Designing an antibody Fv against the toxin RelE

The target is the toxin RelE from Actinomycetes: MSDDRPWAVRLAPSAVRALDRLPHKVAAAIAEFITATLPTDPSRLSKPLRHELAGWRVARRGDYRVTFRILDDDHTLLIGRVEHRAHIYRPA

The starting antibody is: VH: QVQLVQSGAEVKKPGASVKVSCKAFGYTFTNYPIHWVRQAPGQGLEWVGWIHPLAGVTRYAQKFQGRVTMTRDTSISTAYMELSRLRSDDTAVYYCARDLNQLIPSPMGYWGQGTMVTVSS VL: DIQMTQSPSSVSASVGDRVTIACQASQSIGSFLNWYQQRPGKAPQLLIYKASTLQSGVPSRFSGSGSGTDFTLTINSLQPEDFATYYCQQNYDWTATFGGGTKLEIK

The two are predicted to dock like this:
Amino acid sequence: MSDDRPWAVRLAPSAVRALDRLPHKVAAAIAEFITATLPTDPSRLSKPLRHELAGWRVARRGDYRVTFRILDDDHTLLIGRVEHRAHIYRPA
Amino acid sequence: QVQLVQSGAEVKKPGASVKVSCKAFGYTFTNYPIHWVRQAPGQGLEWVGWIHPLAGVTRYAQKFQGRVTMTRDTSISTAYMELSRLRSDDTAVYYCARDLNQLIPSPMGYWGQGTMVTVSS
Amino acid sequence: DIQMTQSPSSVSASVGDRVTIACQASQSIGSFLNWYQQRPGKAPQLLIYKASTLQSGVPSRFSGSGSGTDFTLTINSLQPEDFATYYCQQNYDWTATFGGGTKLEIK
Repeated sequence: MSDDRPWAVRLAPSAVRALDRLPHKVAAAIAEFITATLPTDPSRLSKPLRHELAGWRVARRGDYRVTFRILDDDHTLLIGRVEHRAHIYRPA
Repeated sequence: QVQLVQSGAEVKKPGASVKVSCKAFGYTFTNYPIHWVRQAPGQGLEWVGWIHPLAGVTRYAQKFQGRVTMTRDTSISTAYMELSRLRSDDTAVYYCARDLNQLIPSPMGYWGQGTMVTVSS
Repeated sequence: DIQMTQSPSSVSASVGDRVTIACQASQSIGSFLNWYQQRPGKAPQLLIYKASTLQSGVPSRFSGSGSGTDFTLTINSLQPEDFATYYCQQNYDWTATFGGGTKLEIK
């Protein structure tokens, strides 16, 4: 059976809060990327993460990084984090 | 197939509160912000605020800060707007509307049928 | 708050006419401007978003233009079903401010 269905997108609550904290113009650009661009080829448009984030992937849109998982069973992209690359504080 | 169905008309006295519901059908409720917009008789559209159902994040128009509360119940795909300390100029049709985009407030692509709230003594 | 001013407040026109409705923002909002149509007794419907993008199902006789502070909605070859009130609305700053509306009446 062909798996050419569009990828569904779901947000984690933290991703919702992260977008809300951004300037609206920036949040709108990231939202458009996540809904219109990333679902067309999520594996090609991202790189896998390692260590404590193994199983997650990261995609870039401008100065921002979008961290997400591909949930194959649900044909869904789960968006976990949105963050500015220059303001990286790592959790302990 | 997206459909927003609102609760029935309400008649209230000044000083009371009203809670209007908006039940969502045909999509994943937690993916899309819901706006609330009102329209007084013979007047234009006035934005009240929005809620993102997933985390409960809200923004309210400055005019309504302190009087409006937007909530949701994700188990029944329903958003709520409660307006307190009602006065006669709160008489309006109240609409819920879903965003076109699923991540942030954006154009209001789908609208409920409206709920008339009448505030009279 | 960003204020949105529409003009004219009403306009009368005939079927086949070209109608232009203006909307002005109190500060630059880029292209974060949407247009809605509201027929009498009905909920509003989205016509145009991002200043110039037609929503699915909207006839091509509708067009939007502008950026920054000055925006227009144009209806080419007015039809009887276009009798309605039109609203602009900004979504630049996480809020949503509507213009005062323009009532289009058919002569």

None of these binders has been made or tested, so every structure and binding effect is a prediction.

The first candidate makes H:N101→H and H:L103→D in CDR-H3, and L:Y92→H in CDR-L3. (H: and L: mark the heavy and light chains, each numbered sequentially; unprefixed residues are RelE's.) The starting antibody has no reliable pose, so the old contacts are unknown. Under these substitutions, the interface is predicted to become weaker. No clear pose emerges to explain why, and the start remains the working design.

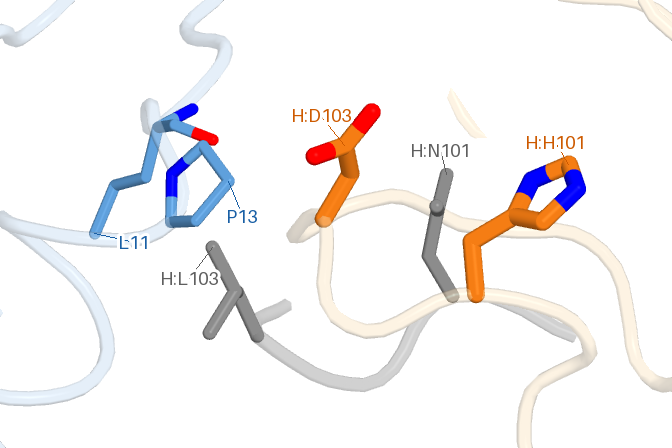
H:L103→D and H:N101→H near L11 and P13, with the old binder laid onto the new pose, old side chains gray, new ones orange and target residues blue. Each close-up shows one of several predicted models, with close polar atoms joined by dashes; some don't hold up in repeat predictions, and the text doesn't count them.

Next come H:N31→D in CDR-H1, and H:Q102→M and H:P107→A in CDR-H3, again with no known contacts to start from. After these substitutions, the predicted affinity is far higher, and this becomes the working design. The antibody now settles into a definite pose, with H:M102 against V9, while H:D31 and H:A107 make no lasting contact. Removing a proline may let CDR-H3 take a more suitable shape, but the three effects cannot be separated.

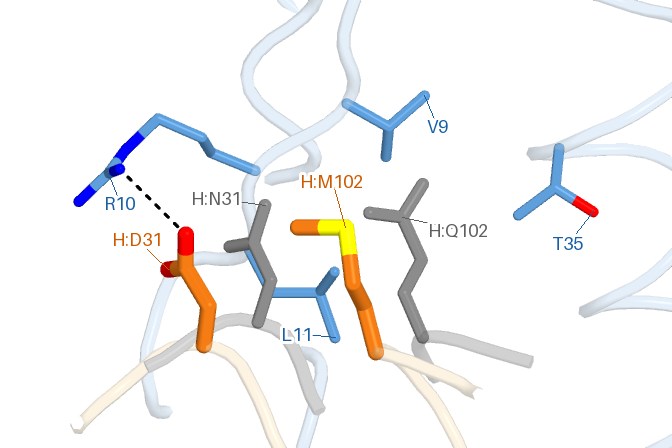
H:Q102→M and H:N31→D, with target residues V9, R10, L11 and T35.

A light-chain candidate combines L:F32→S in CDR-L1 with L:Y92→A and L:W94→Y in CDR-L3. L:F32 rests on H24 and A28, and L:Y92 makes a backbone hydrogen bond to H24. L:W94 touches L19, D20, H24 and A27 and hydrogen-bonds to the backbone of L22. The variant's modelled grip loosens sharply, and it is dropped. No dependable pose remains. Shrinking three aromatic side chains at once plausibly removes too much packing surface.

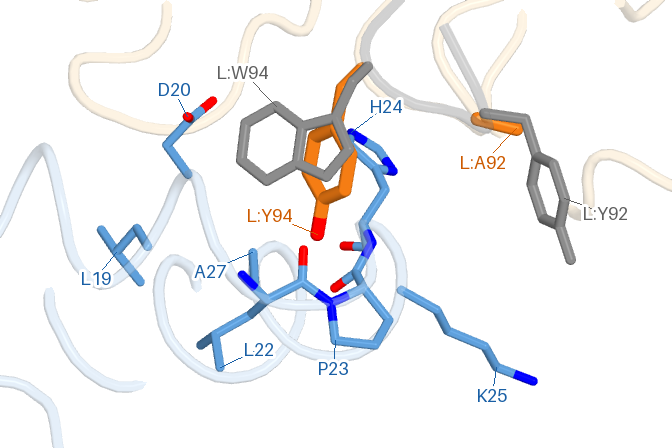
L:W94→Y and L:Y92→A laid onto the earlier pose, near L19, D20, L22, H24 and A27.

Another candidate joins H:H52→T in CDR-H2 to L:F32→L and L:Y92→T. H:H52 lies against V16, and both light-chain residues meet H24. What this does, basically, is greatly reduce predicted binding, so the working design stays. The antibody's placement becomes uncertain. Threonine may be too short to reach V16, though either other substitution could be responsible.

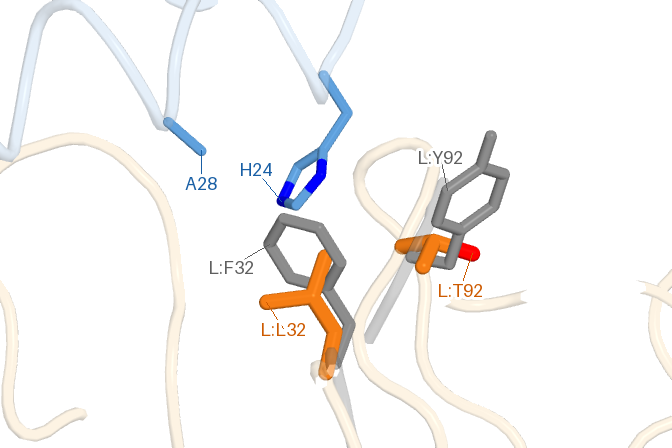
L:F32→L and L:Y92→T laid onto the earlier pose, beside H24 and A28.

H:M102→Q and L:F32→P replace the methionine on V9 and the ring on H24 and A28. If this pair is tested, it should come out far behind the working design, and it is not kept. The model finds no convincing pose. Giving up hydrophobic contacts in two loops may be more than this particular design can absorb, which does not make either new residue unsuitable in itself.

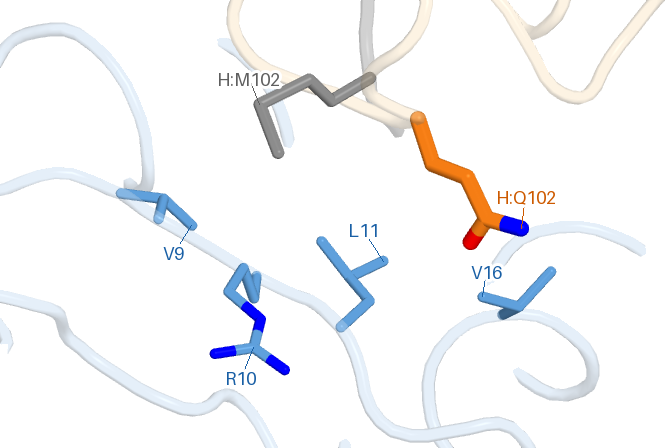
H:M102→Q, with target residues V9, R10, L11 and V16.

The next candidate carries H:M102→A, H:L103→N and L:W94→F. H:M102 touches V9, H:L103 sits among L11, L19, A31 and I34, and L:W94 bonds to the L22 backbone. Predicted affinity after these substitutions: much reduced. The candidate has no settled pose and is set aside. Asparagine probably suits the hydrophobic patch poorly, and phenylalanine lacks the ring NH that tryptophan offers to L22.

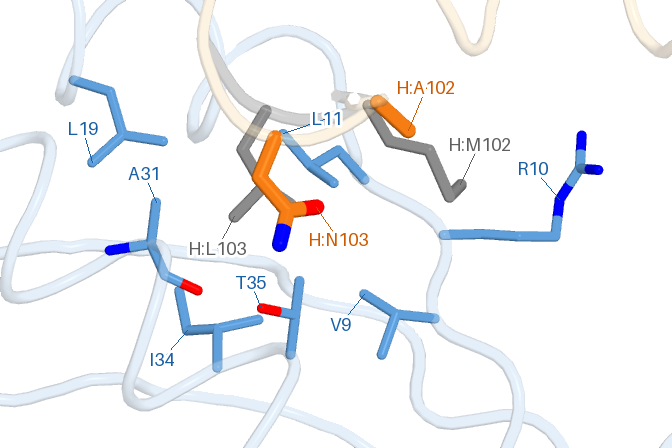
H:L103→N and H:M102→A laid onto the earlier pose, near V9, L11, L19, A31 and I34.

Then H:V57→L in CDR-H2 comes with L:F32→R and L:W94→F. H:V57 lies along V16, R17 and D20 on a target helix, while both aromatic residues touch H24. Under these substitutions, the interface is expected to become far weaker, so nothing carries forward. The pose is again unresolved. A further loss involving L:W94 suggests that the tryptophan matters, although it has not been changed alone.

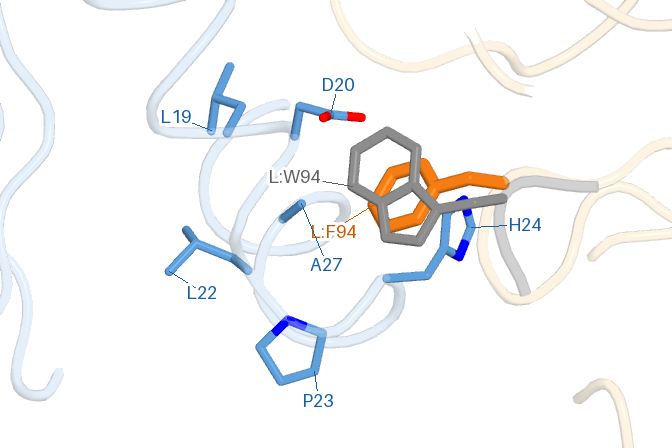
L:W94→F laid onto the earlier pose, near L19, D20, L22, H24 and A27.

The following candidate makes H:L54→Q in CDR-H2, H:L103→V and L:F32→P. H:L54 covers L11, A12, P13 and V16, H:L103 occupies the hydrophobic patch, and L:F32 leans on H24 and A28. After these substitutions, the computed affinity is higher, and all three enter the working design.

H:Q54 still touches P13 and V16, and adds a hydrogen bond to the backbone of L11, in a target strand. H:V103 holds L11, L19 and A31 but no longer reaches I34. L:P32 has no consistent contact, and nearby H:I104 loses L19. The new hydrogen bond may outweigh the lost packing, though no substitution can take sole credit. Evidently the ring at L:32 is dispensable in this setting.

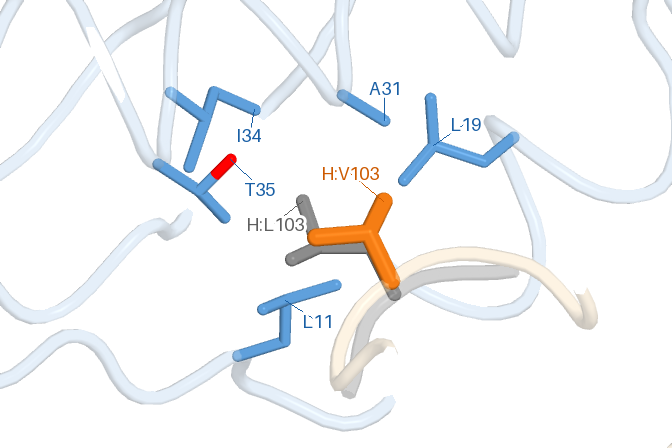
H:L103→V, with target residues L11, L19, A31, I34 and T35.

Next are H:D31→T, H:Q54→D and L:Y92→F. In the working design, H:D31 now forms a salt bridge with R10, while H:Q54 bonds to L11 and L:Y92 to H24. The variant's predicted grip loosens greatly, and it is discarded. It has no trustworthy pose, but chemistry suggests two causes. Threonine has no charge to pair with R10, and aspartate is shorter than glutamine and cannot donate a hydrogen bond to a backbone carbonyl.

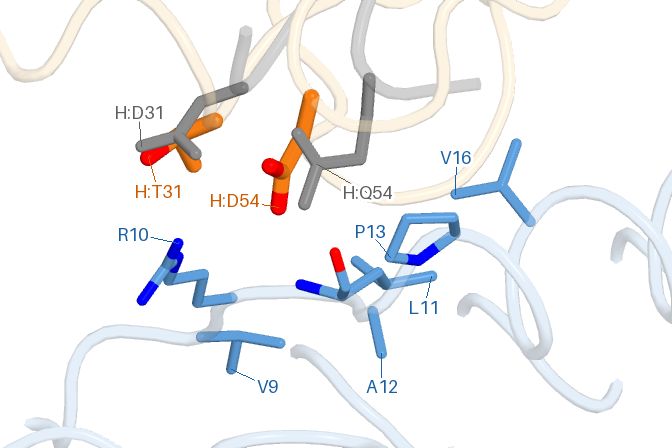
H:Q54→D and H:D31→T, with target residues R10, L11, P13 and V16.

H:V103→W and H:I104→Y change neighbours in CDR-H3. The valine contacts L11, L19 and A31, and the isoleucine runs along H24, A27, A28 and A31. In the model, what this pair does is cut binding steeply, leaving the working design in place. No definite pose survives. These aliphatic residues probably fit closely against the alanine-rich helix face, with little room for large rings.

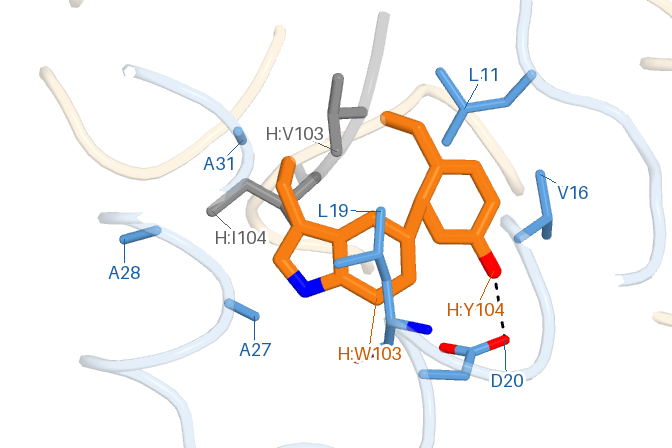
H:V103→W and H:I104→Y, with target residues L11, L19, A27, A28 and A31.

Another pair is H:D31→E and, in CDR-H2, H:R59→K. H:D31 pairs with R10, while H:R59 forms both a salt bridge with D20 and a hydrogen bond to its backbone. If tested, this candidate is expected to come out far behind the working design, so it is dropped. Both charges are preserved, yet the pose becomes uncertain. Geometry may matter as well: glutamate is longer than aspartate, and lysine lacks the broad guanidinium group that lets arginine reach side chain and backbone together.

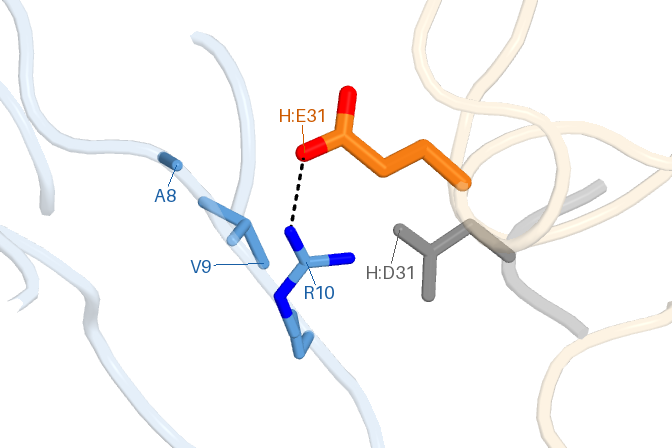
H:D31→E, with target residues A8, V9 and R10.

H:M102→Q now appears with L:Y92→E. By this point the methionine only grazes V9 and L11, and the tyrosine has its backbone bond to H24. Predicted affinity after these substitutions: improved. Both join the working design.

H:Q102 lies against V9 and hydrogen-bonds to its backbone, while L:E92 keeps the bond to H24, which needs no aromatic ring. Trading a marginal contact for another bond to the strand is a plausible source of the gain, though the glutamate may contribute. The same glutamine fared badly alongside L:F32→P earlier, so its value seems to depend on the surrounding sequence.

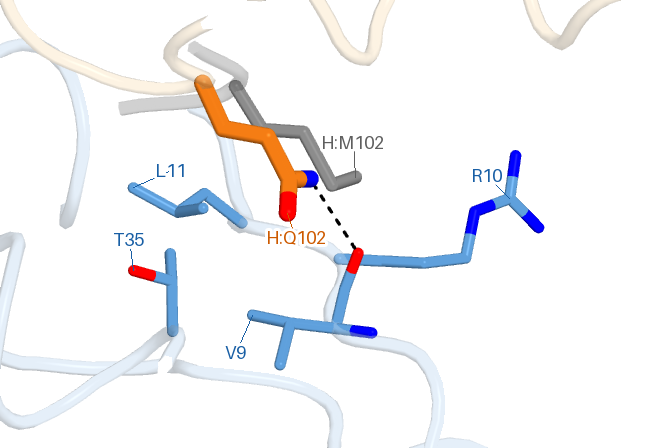
H:M102→Q, with target residues V9, R10, L11 and T35.

The next candidate makes H:H52→Y, H:R59→N and L:E92→L, at residues that contact V16, D20 and H24 respectively. Under these substitutions, the modelled interface becomes much weaker, and the working design stands. The variant cannot be placed with confidence. Short, neutral asparagine cannot replace the salt bridge to D20, and tyrosine may crowd V16.

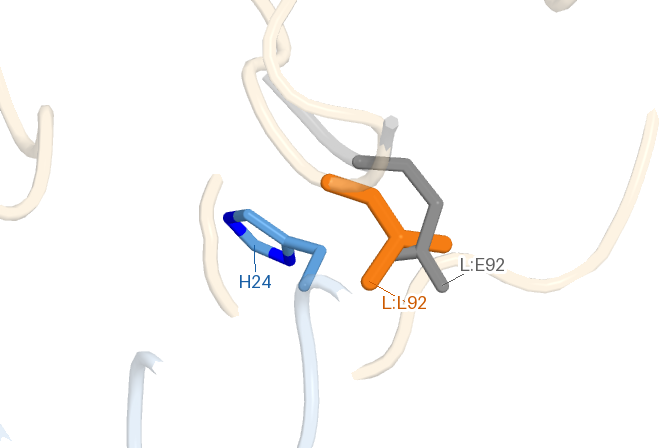
L:E92→L laid onto the earlier pose, beside H24.

H:A55→D and H:V57→N in CDR-H2 are then combined with L:W94→N. H:A55 nestles against P13 and V16, H:V57 touches R17 and D20, and L:W94 spans L19, D20, H24 and A27. After these substitutions, the expected affinity is far lower, and none is kept. There is no clear pose, perhaps because three nonpolar packing surfaces turn polar, and burying polar groups without partners is costly.

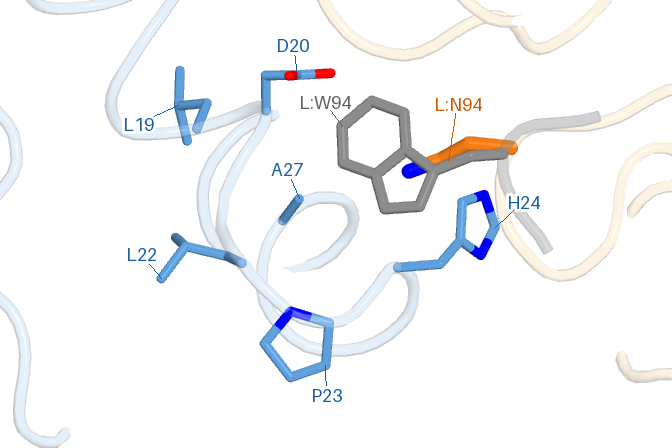
L:W94→N laid onto the earlier pose, near L19, D20, L22, H24 and A27.

H:R59→F is paired with L:S31→H in CDR-L1. The arginine holds D20, whereas the serine has no regular contact with RelE. This variant's computed grip loosens drastically, and it is set aside with its pose unresolved. Losing the charge pair with D20 is the likelier cause, consistent with the other replacements of H:R59, although the histidine could also interfere.

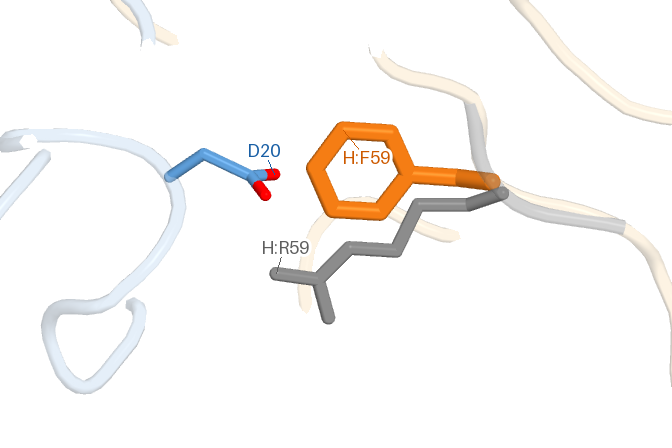
H:R59→F laid onto the earlier pose, beside D20.

The best design overall carries H:N31→D, H:L54→Q, H:L103→V, H:P107→A, L:F32→P and L:Y92→E, with H:102 back at its original glutamine. It has a confidently modelled interface and is predicted to bind far better than the start. Its sequence is: VH: QVQLVQSGAEVKKPGASVKVSCKAFGYTFTDYPIHWVRQAPGQGLEWVGWIHPQAGVTRYAQKFQGRVTMTRDTSISTAYMELSRLRSDDTAVYYCARDLNQVIPSAMGYWGQGTMVTVSS VL: DIQMTQSPSSVSASVGDRVTIACQASQSIGSPLNWYQQRPGKAPQLLIYKASTLQSGVPSRFSGSGSGTDFTLTINSLQPEDFATYYCQQNEDWTATFGGGTKLEIK

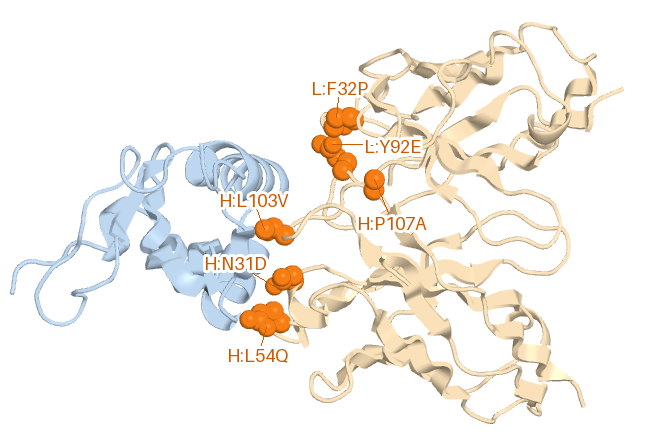
The whole final complex, with RelE pale blue, the antibody pale orange and side chains that differ from the start as orange spheres.

Along RelE's strand, the predictions favor polar partners: glutamines at H:54 and H:102 to bond with the backbone of L11 and V9, and aspartate at H:31 to pair with R10. On the helix from P13 to D20, they favor compact packing from H:H52, H:A55 and H:V57, with arginine at H:59 holding D20. The hydrophobic surface of L11, L19, A27, A28 and A31 suits modest aliphatic side chains such as H:V103 and H:I104. On the light chain, the favored arrangement is tryptophan at L:94, for broad packing and a bond to L22, with backbone bonds from L:N91 and L:E92 to H24.

The predictions argue against polar residues at H:103, large rings at H:103 and H:104, polar replacements at H:55 and H:57, and even conservative swaps of H:R59 or L:W94. Because every candidate changes several residues together, these preferences are inferences from combinations, and a substitution that fares poorly in one setting can be worth revisiting in another.